Mutational analysis of a nanobody modelled against an AbiEii/AbiGii family protein

The target is a nucleotidyl transferase of the AbiEii/AbiGii toxin family, from Pseudomonadota. The site lies toward its C-terminus, where two helical stretches present aliphatic side chains beside a proline-rich loop.

Target sequence: MARKPAVPDWETLLAQAAILQTEVPGAVLVGGTAAALHAGHRISFDHDHVIRDLGRNYGAAIAALESIAGWRTQRRVRGKLVLGGIHGIDAGLRNQRRSQPLETTSISLKNGAKLRIPTVAEMLRIKAFLVVERNATRDYLDVAALSHHLGLRDSTKALGRMSDLYAQFAGEGGDMLVSLAVKLANPDPYDLTEVDLSEYKGIIAPWNHWHAVQAQCRALAVALLKAAPPASPPGAGKNS

Starting nanobody (VHH) sequence: EVQLVESGGGLVQAGGSLRLSCVASGIDIKGDIMAWYRQPPGNERDWVATITEVSTDYADSVKGRFTVSRDNAKNTLYLQMNSLEPEDTATYYCWDLMHKIWGQGTLVTVSS

This is the structural model for those sequences.
Amino acid sequence: MARKPAVPDWETLLAQAAILQTEVPGAVLVGGTAAALHAGHRISFDHDHVIRDLGRNYGAAIAALESIAGWRTQRRVRGKLVLGGIHGIDAGLRNQRRSQPLETTSISLKNGAKLRIPTVAEMLRIKAFLVVERNATRDYLDVAALSHHLGLRDSTKALGRMSDLYAQFAGEGGDMLVSLAVKLANPDPYDLTEVDLSEYKGIIAPWNHWHAVQAQCRALAVALLKAAPPASPPGAGKNS
Amino acid sequence: EVQLVESGGGLVQAGGSLRLSCVASGIDIKGDIMAWYRQPPGNERDWVATITEVSTDYADSVKGRFTVSRDNAKNTLYLQMNSLEPEDTATYYCWDLMHKIWGQGTLVTVSS
């Protein structure tokens, strides 16, 4: 490749995210970038926002995004998402799938702007939900780093809320927390053989090693069993 | 039929020992994360011990007195309980996380 693509520094990405949030009130920056802002374990160039009730406000959201200098809409699905770019750097706004509002916090950027992200506990819940739903290596990585950052005790407190907060996504006869514990106990992401953790931008030890991610996820699963006995009533093994 | 069946409970004097067994049928427990819980009379179910493929962990109240182990050839989880105290009186249950099943429990009564 004779020339490298233009890739912004992380401060430029975060400044663009803050501009988006000024134009789209209620947008929350999520994904790998928000996880990285909390745990410091890697650098992510995800510029993904979620907003409540995008369907009702779709036209206003598009108009607001298109008022941003350098914005170019690339793809949209009514009520679900708007994907585009700011000065050629990918950005997205998606409908929040969970009905209850996200628990958020605000961080200050070097330029003085404020950036709304989920709290550490909420970001852990979001990534843990993705472990169950998507089962991708990066989701386990982010859960491991976030839970290590928060500590196992506070992590199990945060995750204990998932049965309530994500009840709408529990399968038939399922318990979101049990499903999570099973995944964390024996991580088997669909893309494990295709991902090299050491190549993630800004990855720091120990998270550059899959065994460390596995160990932290397993420790979290065990801590969940200790903190919250499974909800199913006892039986002769025939209750499912 | 998939089930876990606990046995080995009974009446024992304080300071005594018991070994509980949890026999699995219809599933293979090798490598599974499994746990023992206990429910004292009139109280909530408490965590006792966990076993994984590579580790064990214990509640503070039983550390040094209880040992969880697994015999894969017999498809059986064990809880060796030594230096029993009256506060260890409870119904003991085993749980297999991977298969999401409880046993029916075995009663341990420790007399003073």

All structures and outcomes here are computed predictions, and none comes from an experiment. Numbering is sequential along each chain, with no antibody scheme applied, and residues belong to the binder unless marked as the target's.

In the starting model, CDR3 covers one helical stretch: L97 rests against target A181 and V182 and reaches across to target L225, M98 meets target A185, and K100 lies along target V178 and V182. Framework Y37 hydrogen-bonds to the backbone of target L225, and W47 leans on target K226. Y37, W95 and W102 gather around target P230 in the loop. Each variant is made from, and compared with, the working design, meaning the best design so far.

Variant 1. Per the predictions, T52->R in CDR2 appears to compromise binding severely. T52 only grazes target V222, and with arginine the binder can no longer be placed reliably. Target R218 is nearby, so repulsion between positive charges is a plausible cause. The starting sequence remains the working design.

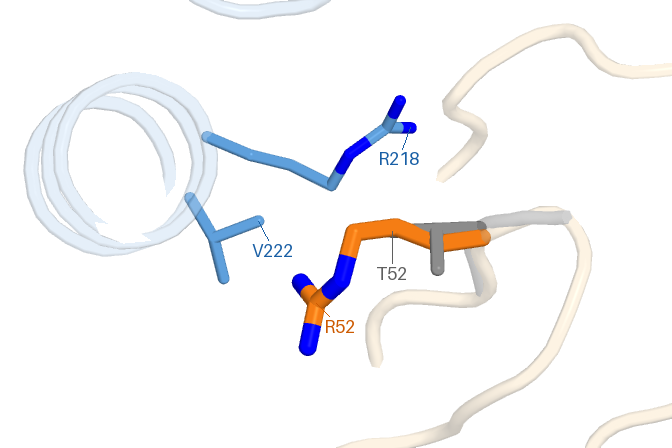
T52->R is laid onto the earlier design's pose near target R218 and V222, with the old side chain in gray, the new one in orange and target residues in blue. Each close-up shows one of several predicted models, with close polar atoms joined by dashes; the text counts only contacts that most of the models share.

Variant 2. I29->L in CDR1 seems to leave predicted affinity intact. Neither isomer makes a persistent contact with the target, so moving the branch point of the side chain presumably changes little at the interface. I29 is retained.

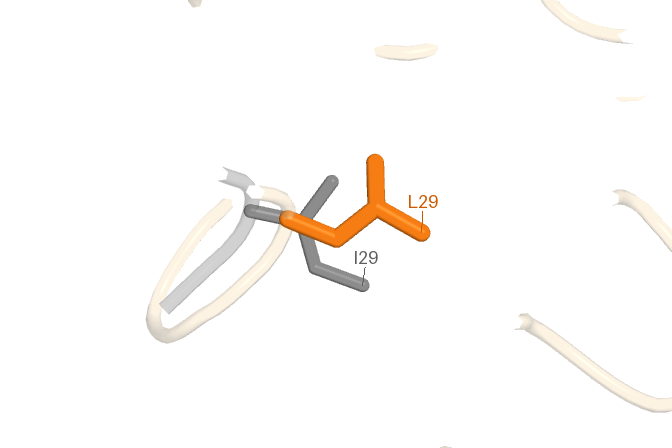
I29->L is shown in close-up, with no target residue near enough to draw.

Variant 3. M98->T in CDR3 probably impairs modelled binding, and by a wide margin. Methionine lies against target A185, whereas the threonine variant has no dependable pose. A short, polar, beta-branched residue may be unable to reach and cover this nonpolar patch. M98 stays.

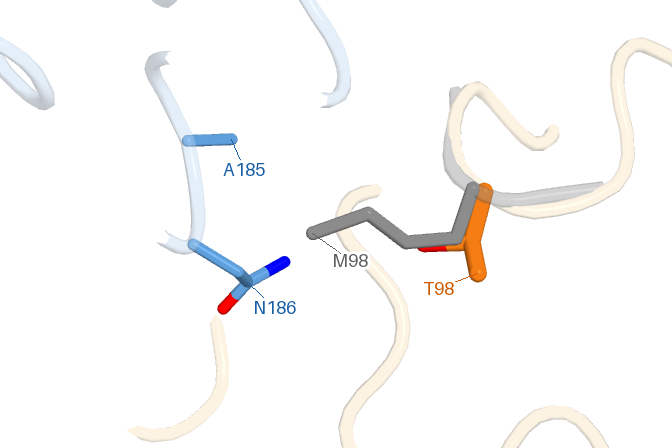
M98->T is shown beside target A185 and N186.

Variant 4. The K100->R variant, altered in CDR3, is predicted to be a stronger binder than the working design. Arginine preserves the packing of lysine against target V178 and V182 and adds a hydrogen bond to target S179. The gain likely comes from the guanidinium group, which offers more hydrogen-bond donors at the end of a similar aliphatic stem. R100 is carried forward.

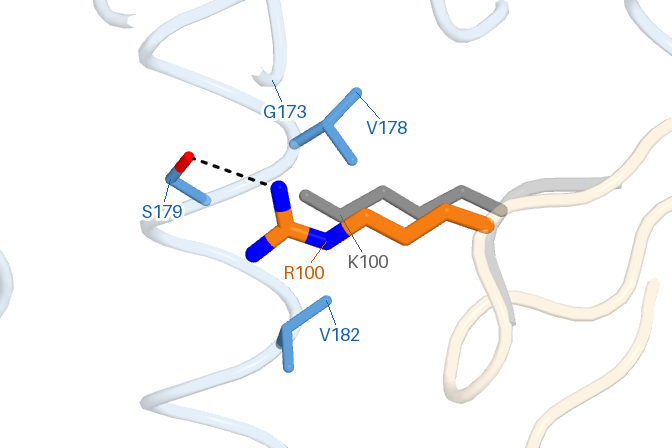
K100->R is shown with target G173, V178, S179 and V182.

Variant 5. As modelled, T52->I in CDR2 together with I101->L in CDR3 appears to compromise binding. I52 brushes target A185, R218 and V222, while L101 gives up the faint contact of I101 with target N239. The binder shifts: framework R45 hydrogen-bonds to the backbone of target P230, M98 reaches target V182, and D57 settles on target V222 but loses its salt bridge to target K226. The new contacts apparently do not compensate for the rearrangement, which cannot be assigned to either mutation alone. Neither is kept.

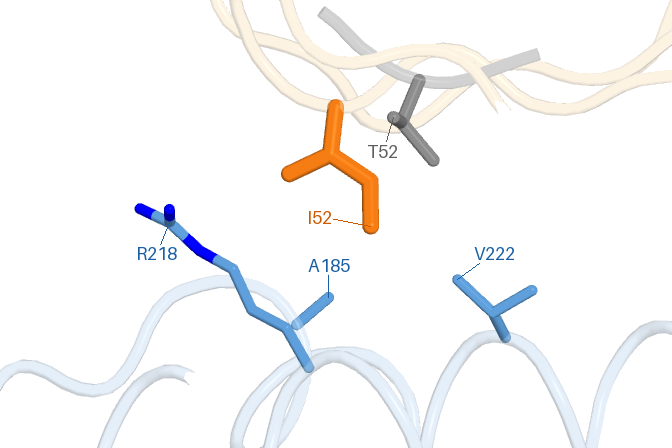
T52->I is shown with target A185, R218 and V222.

Variant 6. R100->Q seems to diminish predicted affinity. Arginine spans target V178 and V182 and bonds to target S179, but with glutamine the placement of the binder becomes uncertain. Glutamine can also donate hydrogen bonds, which suggests that length or positive charge matters here as well. R100 stays.

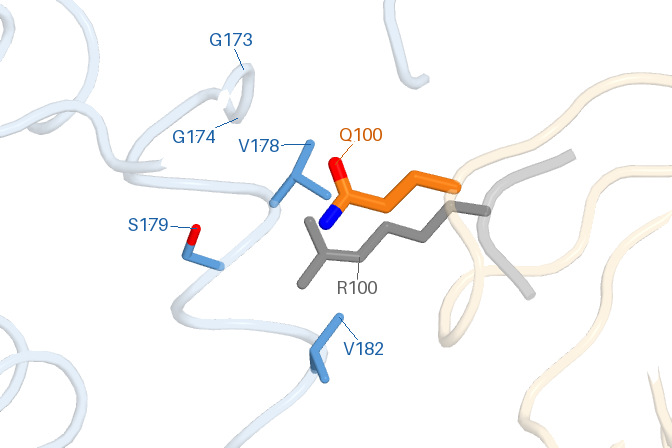
R100->Q is shown with target G173, G174, V178, S179 and V182.

Variant 7. Combining I33->A in CDR1 with L97->E in CDR3 probably impairs computed binding severely. Beforehand, I33 touches target A185 and L97 sits among target A181, V182 and L225; afterward, no reliable complex emerges. Burying a carboxylate among aliphatic groups is generally costly, and alanine offers less packing surface, so either mutation could contribute. Both are discarded.

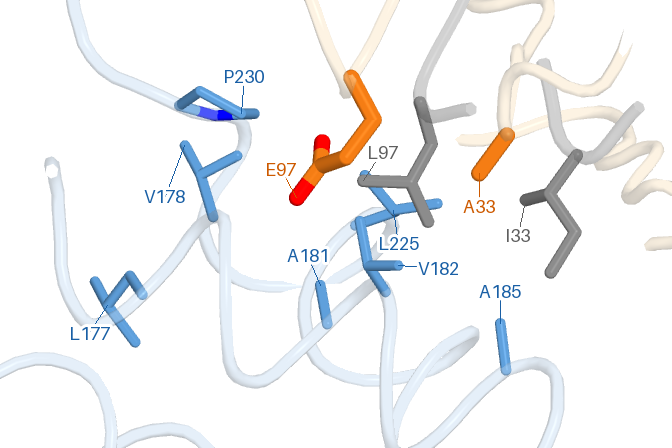
L97->E and I33->A are shown with nearby target residues, including A181, V182, A185 and L225.

Variant 8. The D57->W variant, altered in CDR2, is predicted to be a much weaker binder than the working design. Aspartate forms a salt bridge with target K226, while the tryptophan variant yields no well-defined pose. Beyond removing the charge pair, the large indole may be hard to accommodate at this position. D57 is retained.

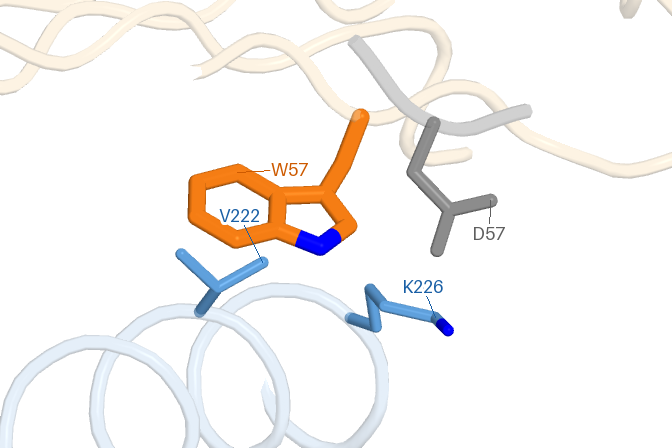
D57->W is shown beside target V222 and K226.

Variant 9. Per the calculations, I33->F in CDR1 with W95->K in CDR3 appears to compromise binding severely. In the working design I33 meets target A185 and W95 lies against target P230, but the double mutant cannot be positioned with confidence. Aromatic faces pair well with proline rings, and lysine would be a poor substitute. Phenylalanine might also crowd the helices, and the two effects are not separated. Neither mutation is adopted.

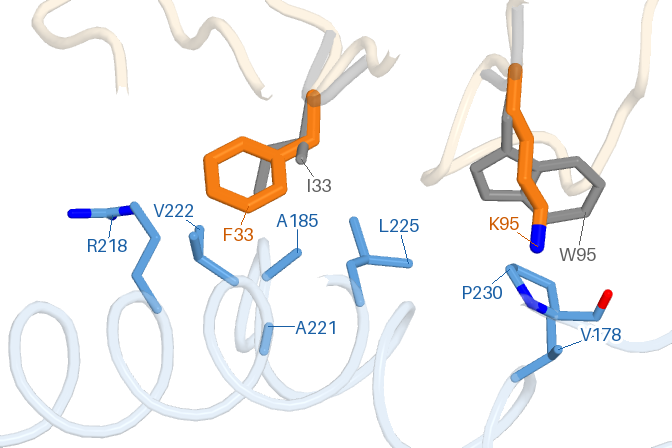
I33->F and W95->K are laid onto the earlier design's pose, with target residues including A185, V222, L225 and P230.

Variant 10. E53->D in CDR2 seems to enhance predicted affinity. Glutamate has no lasting target contact, whereas aspartate forms a salt bridge with target R218. Because the charge is unchanged, the shorter side chain presumably positions its carboxylate better. Elsewhere, I33 gains contact with target R218 and R45 with target P233, while the bridge from D57 to target K226 is lost. D53 joins the working design.

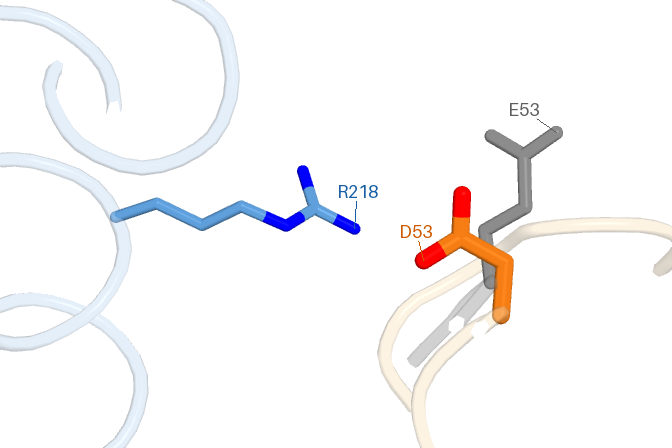
E53->D is shown beside target R218.

Variant 11. H99->G in CDR3 probably impairs binding in the model. Neither residue touches the target consistently, so direct contacts do not explain the result. Neighbouring M98 moves from target A185 to target N186 and R45 leaves target P233, although I33 regains target A185 and D57 again pairs with target K226. One possibility is that glycine loosens the CDR3 backbone. H99 stays.

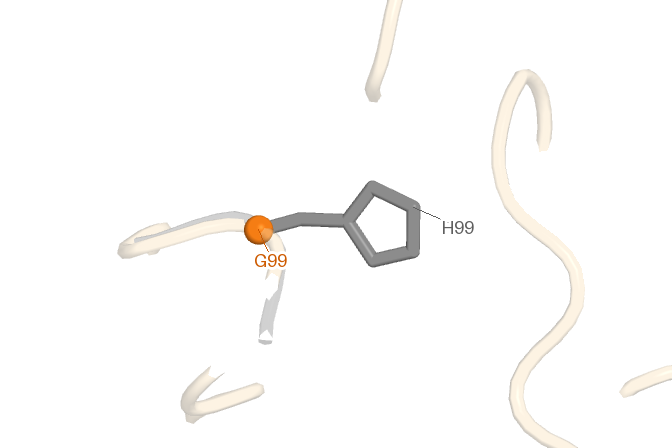
H99->G is shown in close-up, with no target residue within drawing range.

Variant 12. The I33->M variant is expected to be a stronger binder than the working design. Isoleucine contacts target R218 and V222, while methionine lies across target A185, A221, V222 and L225, linking both helical stretches. Its flexible, unbranched chain probably follows this nonpolar surface more closely. T50 also comes against target V222, while R45 parts from target P233 and R100 from target V182. M33 is carried forward.

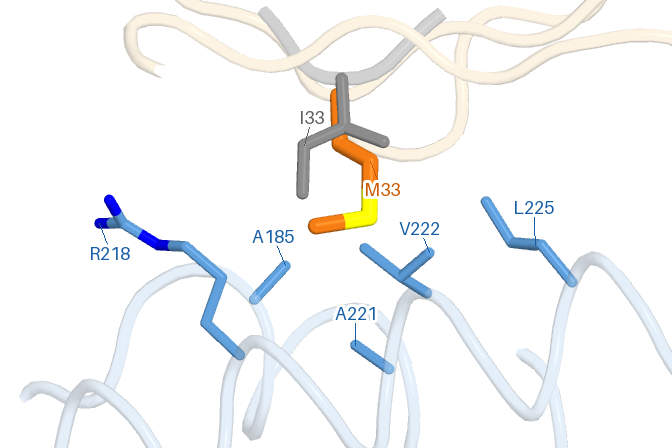
I33->M is shown with target A185, R218, A221, V222 and L225.

Variant 13. Per the predictions, T50->I with D57->E, both in CDR2, appears to boost binding. T50 touches only target V222, whereas I50 extends over target L225 and K226 as well. D57 merely skims target V222, but the longer E57 restores the salt bridge to target K226. T52 and V54 now lie against target R218, whose bridge to D53 is lost, and R100 returns to target V182. Broader nonpolar coverage and the renewed charge pair may both help, and both mutations are kept.

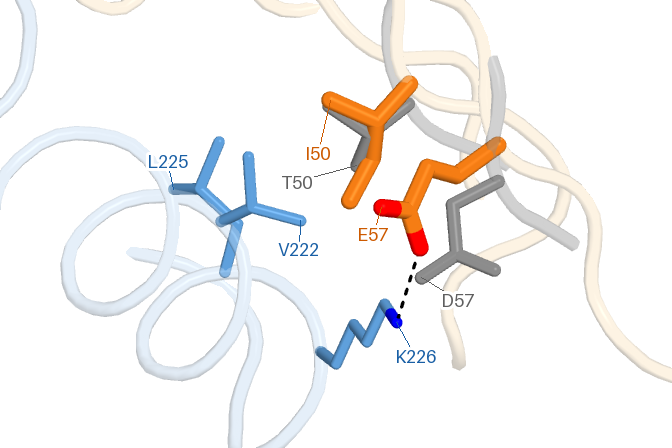
T50->I and D57->E are shown with target V222, L225 and K226.

Variant 14. V54->T with E57->D, again in CDR2, seems to leave computed affinity intact. T54 lacks the contact of valine with target R218, and T52 also withdraws from that residue. D57 both rests against target K226 and keeps the salt bridge, suggesting that either acid can serve in this background. The working design retains V54 and E57.

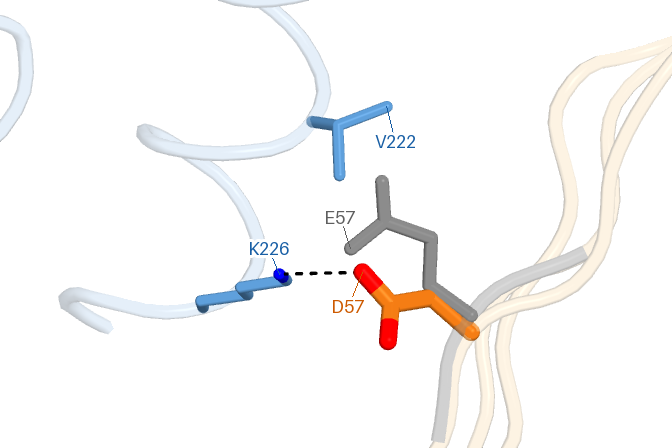
E57->D is shown beside target V222 and K226.

Variant 15. R100->G probably impairs predicted binding to a large degree. The packing along target V178, S179 and V182 and the hydrogen bond to target S179 give way to a marginal touch on target V182. Contacts also disappear between R45 and target P229, T52 and target R218, and M98 and target A185. Together with the lysine and glutamine results, this suggests that a long, basic side chain here steadies the wider interface. R100 is retained.

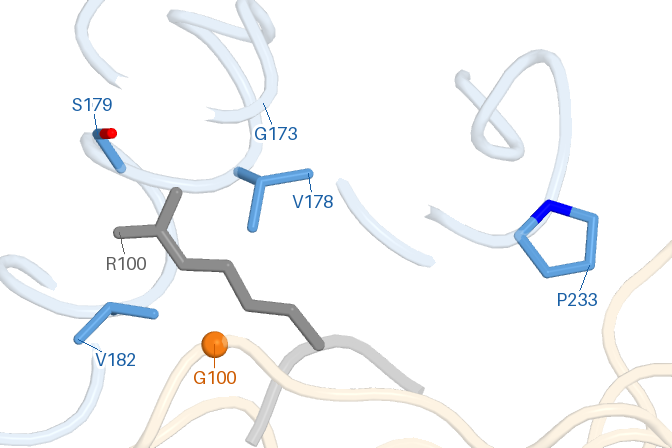
R100->G is shown with target G173, V178, S179, V182 and P233.

Variant 16. The W95->R variant is modelled as a far weaker binder than the working design. The indole that lies against target P230 is removed, and no trustworthy pose remains. This single mutation isolates position 95 as variant 9 does not, and implies that a long cationic side chain cannot replace the aromatic surface next to the proline. W95 stays.

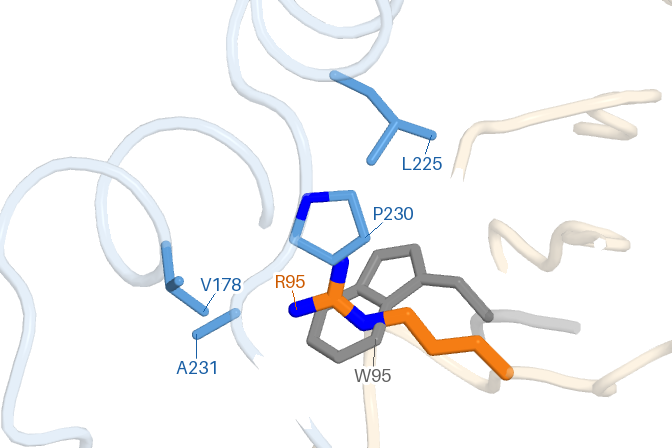
W95->R is shown with target V178, L225, P230 and A231.

Variant 17. T52->Y probably makes no appreciable difference to predicted binding. Tyrosine rests on target V222 in place of the threonine contact with target R218, and V54 also loses touch with target R218. The exchange seems roughly even. Tolerance of a large ring hints that charge, more than size, disfavors arginine in variant 1, although the backgrounds differ. T52 is retained.

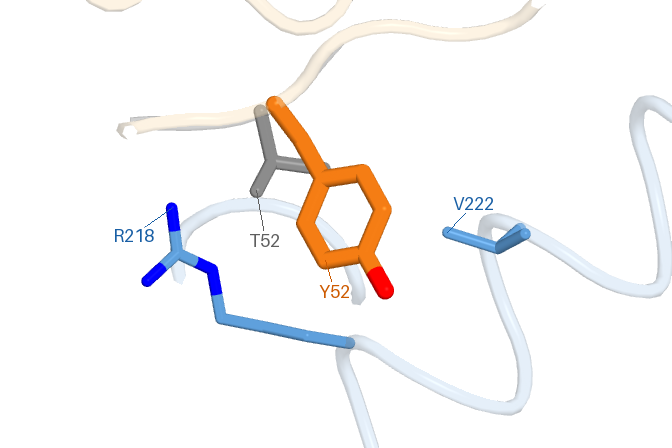
T52->Y is shown beside target R218 and V222.

The best design overall is variant 13, which carries I33->M, T50->I, E53->D, D57->E and K100->R. It is predicted to bind far better than the starting nanobody, and its interface is modelled with confidence.

Final sequence: EVQLVESGGGLVQAGGSLRLSCVASGIDIKGDMMAWYRQPPGNERDWVAIITDVSTEYADSVKGRFTVSRDNAKNTLYLQMNSLEPEDTATYYCWDLMHRIWGQGTLVTVSS

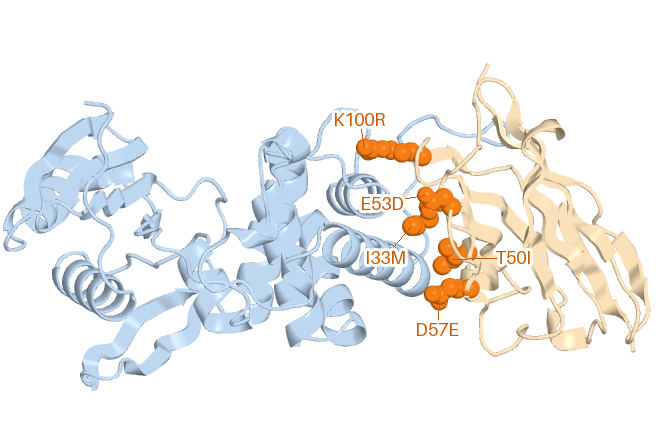
The whole final complex is shown with the target in pale blue, the binder in pale orange and the side chains that differ from the start as orange spheres.

Against this target, the predictions favor aliphatic side chains with enough reach to cover the helices: L97 and M98 over target A181, V182 and A185, M33 spanning from target A185 to L225, and I50 along target V222, L225 and K226. At the proline-rich loop they favor an aromatic face, with W95 against target P230. Framework Y37 and W102 add proline packing and backbone hydrogen bonds, although neither is varied here.

Among polar groups, the predictions favor arginine at position 100, where it both packs and hydrogen-bonds to target S179, and an acid at position 57 facing target K226. Aspartate is preferred to glutamate at position 53 where the two are compared, though its bridge to target R218 is absent from the final model. The changes to avoid are positive charge at position 52 or 95, tryptophan at 57, threonine at 98, glycine at 99, and glutamine or glycine at 100. A carboxylate at 97 is probably also unfavorable, but that evidence comes only from a double mutant.